# Shaping a nanobody interface on the UPF0102 protein CL565_03180

A tryptophan lies in a loop near the C terminus of the bacterial UPF0102 protein CL565_03180. Its broad indole ring is part of a surface where nonpolar side chains mix with lysines and an arginine, and that surface is the target of the nanobody studied here.

Target sequence: MRKSSYRTGLLAEAFAKWFLRAKGYRILAQRYKVRGGEIDIVASRGKVLAFVEVKARASKELAAYAITEKGKKRMTTAVKTWLMKHPEEARKVIRYDAMLIKLPFFIKHLDNAWMD

Starting nanobody: QVQLVESGGGLVQPGGSLRLSCAASGITGDIINMGWYRQAPGKQRELVARSYIGGTTDYADSVKGRFTISRDNDKSTVYLQMNSLKPEDTAVYYCNINTLNTRRFRFEESWGQGTQVTVSS

Every structure and outcome below is a computed prediction, and none comes from a binding experiment. Residues are numbered sequentially along each chain, not by an antibody numbering scheme.

All three binding loops of the starting nanobody meet the target. In CDR1, Asp30 pairs with target Lys80, and Ile32 rests on target Leu83. In CDR2, Tyr52 and Asp58 meet target Arg91, while Ile53 covers target Leu83 and Met84. CDR3 supplies the nonpolar side chains of Leu100, Phe105 and Phe107, with Phe105 against the target's loop tryptophan, Trp114. Each mutant makes one swap in the best design so far and is compared with that design.

## CDR1 and CDR2 along the target's helices

The CDR2 mutant D58G ranks far worse. Asp58 forms a salt bridge with target Arg91, and with glycine in its place the nanobody has no reliable predicted position on the target. Glycine both removes the carboxylate and loosens the backbone, and this swap alone cannot separate the two effects.

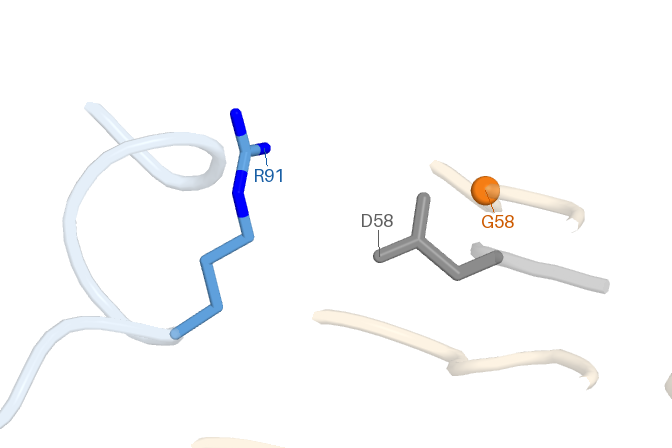
D58G beside target Arg91, with the old side chain in gray, the new one in orange and target residues in blue, as in all the close-ups. Only one of the repeated predictions is pictured each time, with dashes for its possible hydrogen bonds; the text follows the consensus of the predictions, so the two can differ.

N33W, in CDR1, ranks better. Asn33 only grazes target Ala90, and the much larger tryptophan does no more. Elsewhere, binder Leu100 gives up its packing against target Val79 and Lys80, so the contacts do not explain the gain. Trp33 is carried forward.

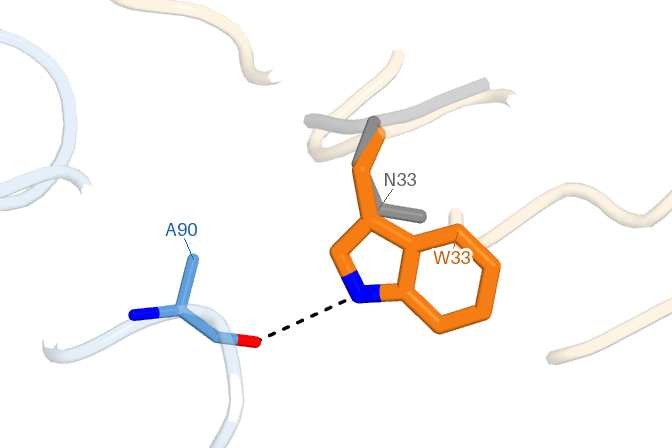
The N33W swap near target Ala90.

With G54Y in CDR2, the design ranks far worse. Gly54 lies just within reach of target Met84, whereas the tyrosine mutant cannot be placed with confidence. Glycine fits tight spaces and allows unusual backbone angles, so a bulky ring may crowd the target helix or distort the binder's loop.

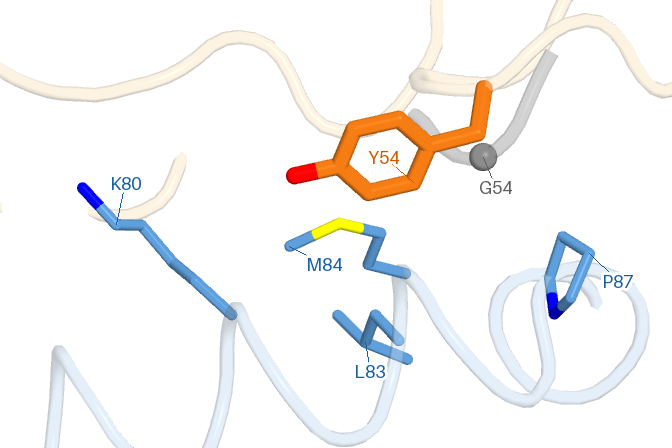
G54Y with target Lys80, Leu83, Met84 and Pro87.

The CDR1 charge reversal D30K ranks far worse. Asp30 lies against target Lys80 and forms a salt bridge with it, but no dependable complex emerges for Lys30. Repulsion between two neighboring lysines is a plausible cause.

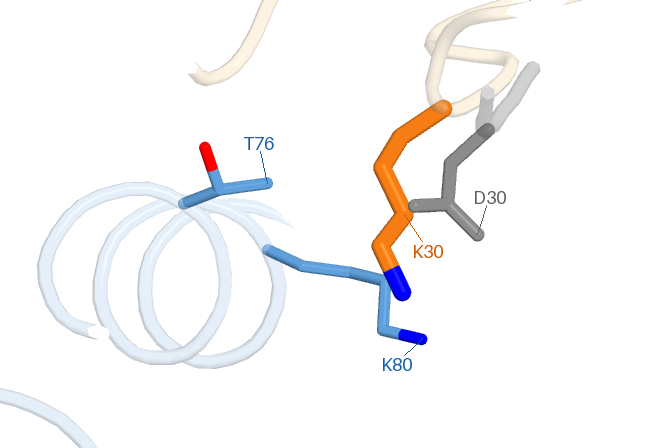
D30K near target Thr76 and Lys80, with the mutant laid onto the earlier design's pose.

## CDR3 and the charged contacts around it

F105Y adds a hydroxyl to a CDR3 ring, and the mutant ranks worse. Phe105 nestles among target Ile67, Lys72, Met75, Tyr96 and Trp114. Tyrosine keeps Lys72 and Trp114 but trades the other three for target Lys73 and Thr76. This largely nonpolar pocket probably offers the hydroxyl no good partner, so the ring shifts toward more polar surroundings.

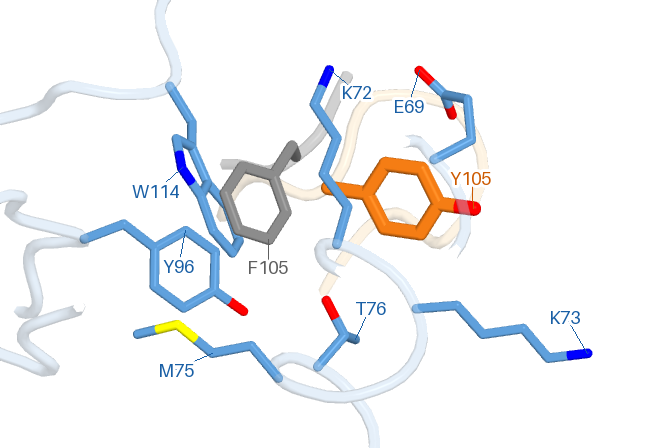
F105Y among target Glu69, Lys72, Lys73, Met75, Thr76, Tyr96 and Trp114.

Back in CDR2, D58A ranks worse. The salt bridge to target Arg91 disappears, and alanine finds no lasting contact to replace it. In CDR3, binder Arg106 also loses its packing against target Met115. Since alanine and glycine both cost something at position 58, the carboxylate appears useful, and the larger penalty for glycine may reflect added flexibility.

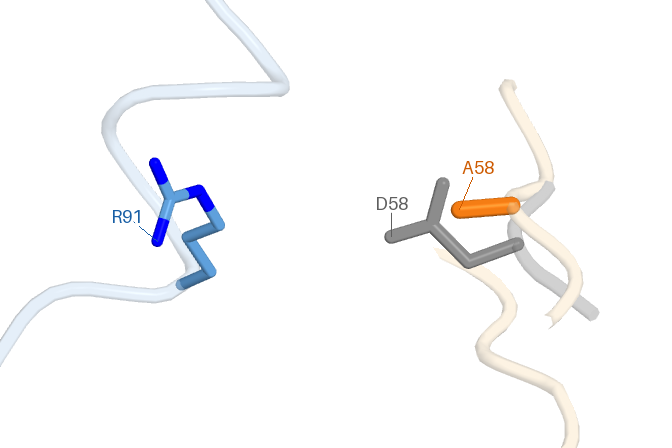
The D58A swap opposite target Arg91.

The CDR3 swap F107A ranks better. Phe107 touches target Ile94 and Tyr96, while alanine reaches only Ile94. Around it the packing rearranges: binder Ile32 gains target Ile94, and binder Leu100 recovers target Val79 and Lys80 while leaving Tyr96. Removing the ring may let these neighbors settle against the target, a reminder that a side chain affects more than its own contacts. Ala107 joins Trp33 in the best design so far.

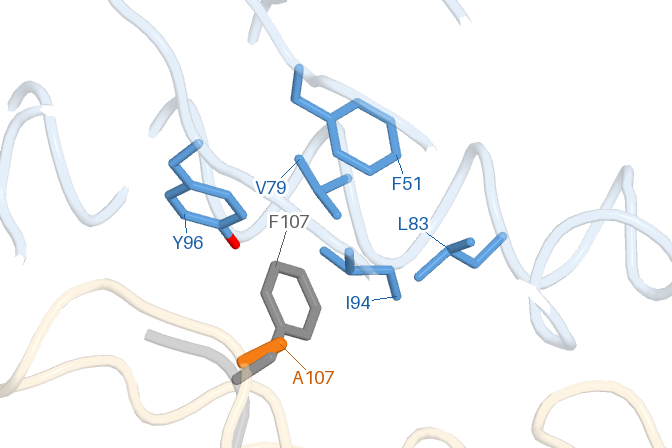
F107A with target Phe51, Val79, Leu83, Ile94 and Tyr96.

One position earlier, R106K ranks worse. Arg106 lies along target Met115 and forms a salt bridge with target Asp116. Lysine does neither and merely brushes target Tyr96. Because the charge is unchanged, the difference probably comes from arginine's longer reach and flat guanidinium group, which can offer a carboxylate two hydrogen bonds.

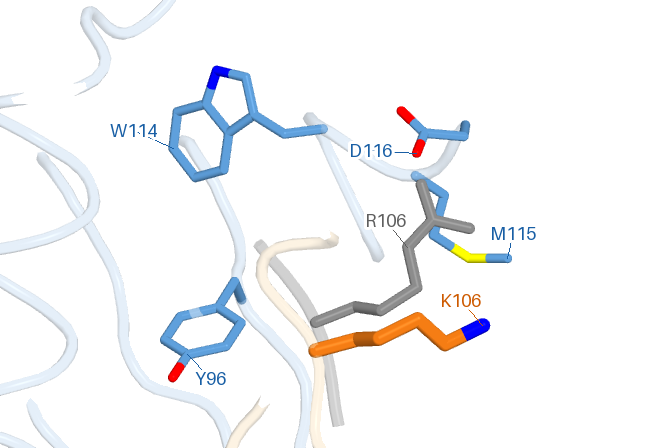
R106K near target Tyr96, Trp114, Met115 and Asp116.

In CDR1, the D30Q mutant ranks far worse. Glutamine still touches target Lys80 but cannot form the aspartate's salt bridge. Binder Leu100 meanwhile loses target Thr76 and Lys80 and gains Tyr96. The flexible, neutral amide seems to surrender one hold on the helix without supplying another.

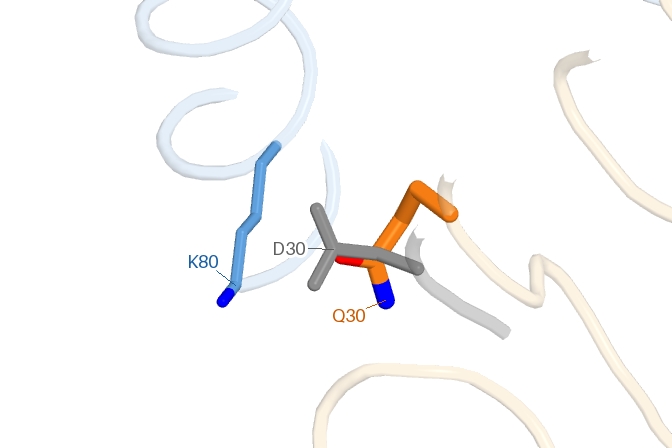
The D30Q swap beside target Lys80.

Making R106Y in CDR3 gives a design that ranks far worse. Arginine's contacts with target Met115 and Asp116 are lost, and tyrosine, like lysine, only skims target Tyr96. Tyrosine also lacks the positive charge, which may explain why it costs more than lysine beside the acidic end of the target chain.

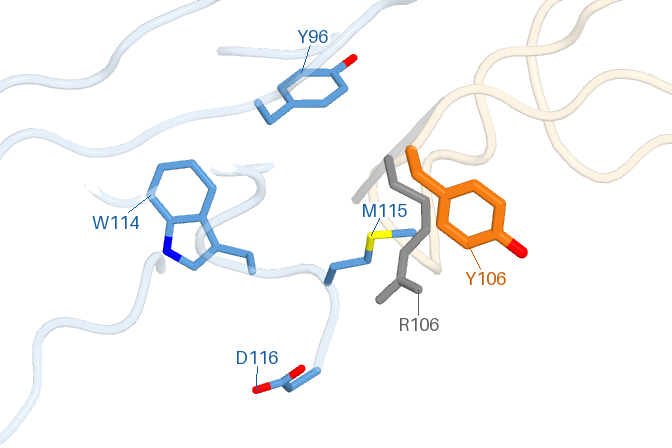
R106Y with target Tyr96, Trp114, Met115 and Asp116.

## Around target Arg91 and Trp114

The CDR2 swap Y52H ranks worse. Tyr52 rests against target Ala90 and Arg91, whereas the smaller histidine makes only glancing contact with these two and target Pro87. Binder Arg50 also ends up close to target Arg91. Thinner packing and the approach of two positive charges could both contribute.

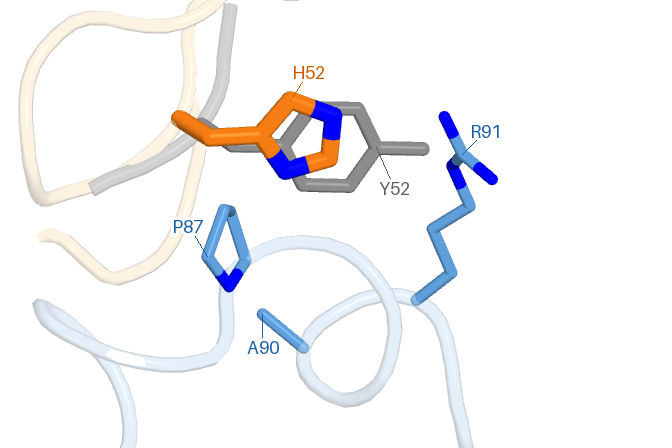
Y52H facing target Pro87, Ala90 and Arg91.

F105S, in CDR3, ranks far worse. Of the phenylalanine's packing partners, serine retains only target Trp114. It adds a contact with target Asn112 and a hydrogen bond between its own backbone and that of target Tyr96, while binder Ile32 picks up target Ala90. These additions apparently cannot repay the loss of a large nonpolar group from the pocket.

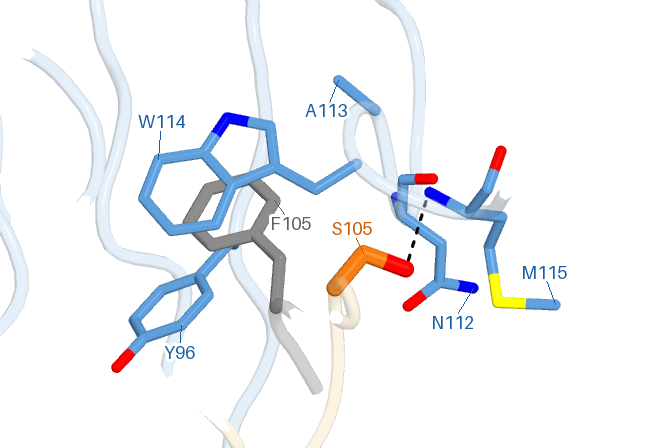
F105S with target Tyr96, Asn112, Ala113, Trp114 and Met115, the old binder laid onto the new pose.

With T56W in CDR2, the design ranks about the same. Thr56 by now only grazes target Pro87 and Arg91, and tryptophan makes fuller contact with the proline. Aromatic rings often sit well on proline, but here the contact brings no evident benefit, perhaps because it lies at the rim of the site. Thr56 stays.

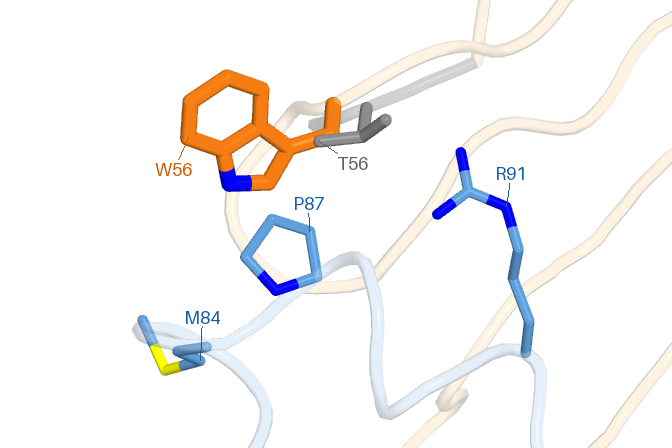
T56W near target Met84, Pro87 and Arg91.

The Y52D mutant, in the same loop, ranks far worse. The ring that covers target Ala90 and Arg91 is gone, and the prediction settles on no trustworthy arrangement. An aspartate might seem a natural partner for arginine, but together with the histidine result this suggests that position 52 depends on broad packing that a charge cannot replace.

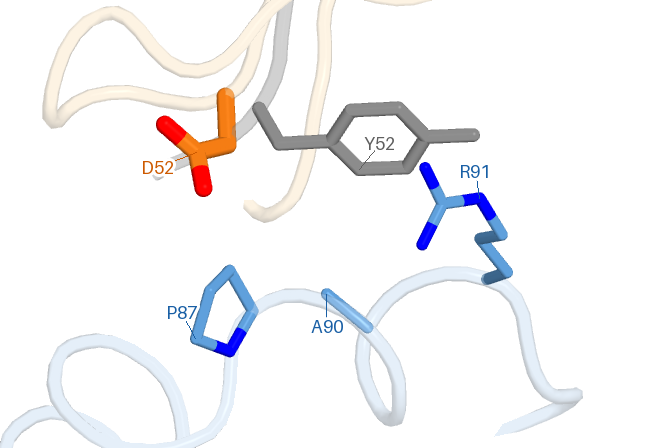
Y52D near target Pro87, Ala90 and Arg91, with the mutant laid onto the earlier design's pose.

In CDR3, F105V ranks worse. Valine keeps target Lys72, Tyr96 and Trp114 but does not reach Ile67 or Met75. Nearby, binder Arg103 gains a backbone hydrogen bond to target Lys72, and binder Arg104 gains a salt bridge to target Asp116. Valine costs less than serine, as expected if the pocket rewards nonpolar character and also needs a ring to fill it.

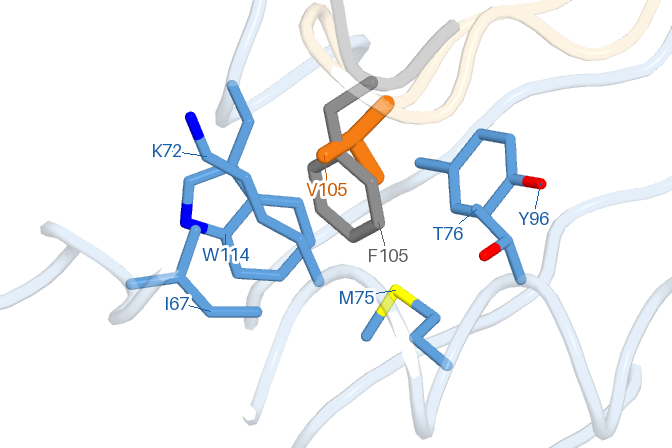
F105V among target Ile67, Lys72, Met75, Thr76, Tyr96 and Trp114.

## The target's Lys80 helix and C-terminal loop

The CDR3 mutant L100E ranks far worse. Leu100 lies across target Thr76, Val79 and Lys80, and with glutamate there the complex is no longer predicted with confidence. Although the lysine offers an opposite charge, the likely problem is the cost of stripping water from a carboxylate to set it against valine and the carbon portions of its neighbors.

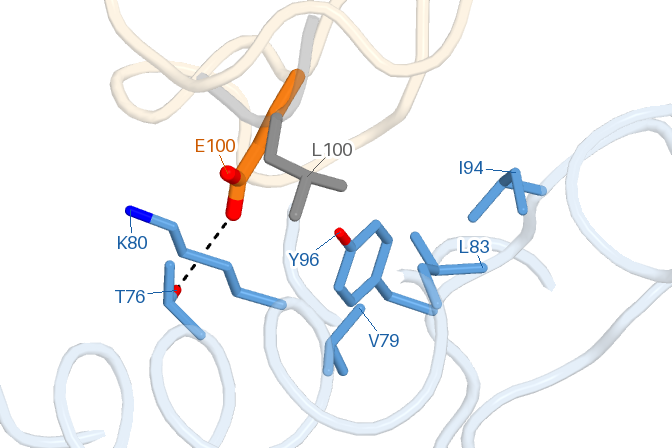
L100E with target Thr76, Val79, Lys80, Leu83, Ile94 and Tyr96.

D30Y, in CDR1, ranks better. Tyrosine gives up the salt bridge to target Lys80, yet it stays against that residue and extends to target Thr76. A broad ring can lie along a lysine's carbon chain, and this wider packing may more than replace the ion pair, something glutamine apparently cannot do. Position 30 therefore does not need a negative charge. Tyr30 is kept along with Trp33 and Ala107.

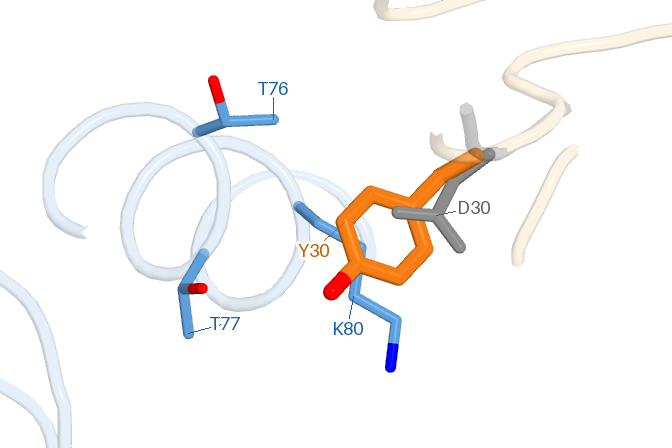
D30Y beside target Thr76, Thr77 and Lys80.

With R104N in CDR3, the design ranks far worse. In the best design so far, Arg104 forms a salt bridge with target Asp116, whereas the short, neutral asparagine only brushes target Trp114, Met115 and Asp116. Other contacts go too: binder Leu100 with target Lys80, binder Thr102 with target Lys73, and binder Phe105 with target Ile67. The arginine may help hold the whole loop in position.

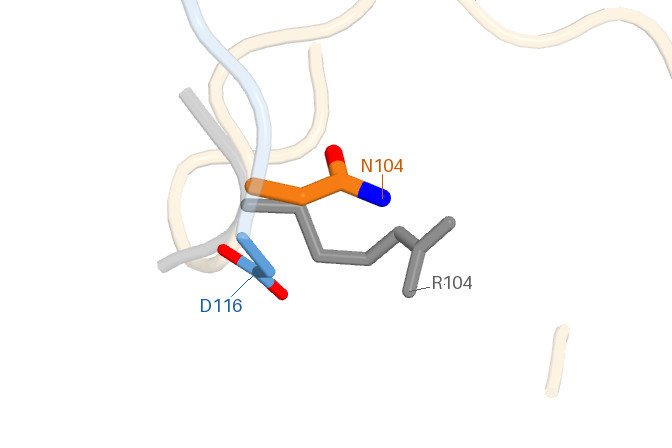
The R104N swap opposite target Asp116.

## The whole interface

The best design overall is D30Y+N33W+F107A. It ranks far better than the starting nanobody, and its interface is predicted with moderate confidence.

Final nanobody: QVQLVESGGGLVQPGGSLRLSCAASGITGYIIWMGWYRQAPGKQRELVARSYIGGTTDYADSVKGRFTISRDNDKSTVYLQMNSLKPEDTAVYYCNINTLNTRRFRAEESWGQGTQVTVSS

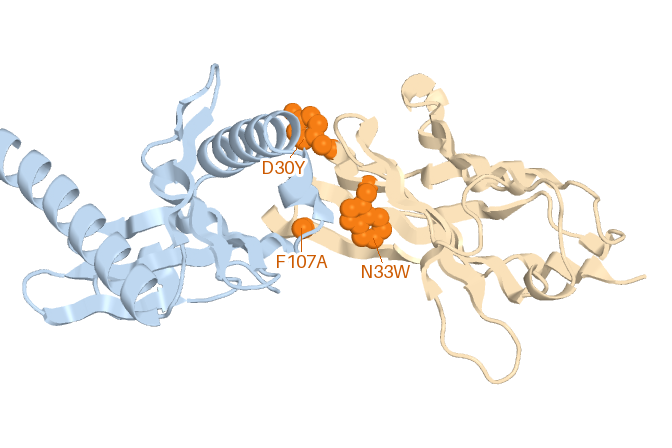
The final complex, with the target in pale blue, the binder in pale orange and the side chains changed by D30Y+N33W+F107A as orange spheres.

## What the target wants from a binder

The predictions favor a CDR3 with a nonpolar core and a positive edge. Phenylalanine is the best residue tried at position 105, where it fills the pocket formed by target Ile67, Lys72, Met75, Tyr96 and Trp114. Leucine at 100 covers target Thr76, Val79, Lys80 and Tyr96. Arginines at 104 and 106 both pair with target Asp116, and Arg106 also lies along target Met115 and hydrogen bonds to the backbone of target Trp114. At 107, a small alanine is preferred to phenylalanine.

In CDR2, the favored pairing is tyrosine at 52 and aspartate at 58, which engage target Arg91 through packing and charge respectively. Position 56 accepts either threonine or tryptophan. In CDR1, tyrosine at 30 suits target Thr76 and Lys80 best, with aspartate next, and tryptophan at 33 is favored for reasons the contacts leave open. Binder Ile32 and Ile53 cover target Leu83, though neither is tested by a swap.

The predictions argue against shrinking Phe105 or adding a hydroxyl to it, placing an acid at 52 or 100, and putting lysine or glutamine at 30. They also disfavor histidine at 52, a bulky ring in place of Gly54, and removal of the carboxylate at 58. The two arginines facing target Asp116 are best left in place, since at 106 even lysine falls short.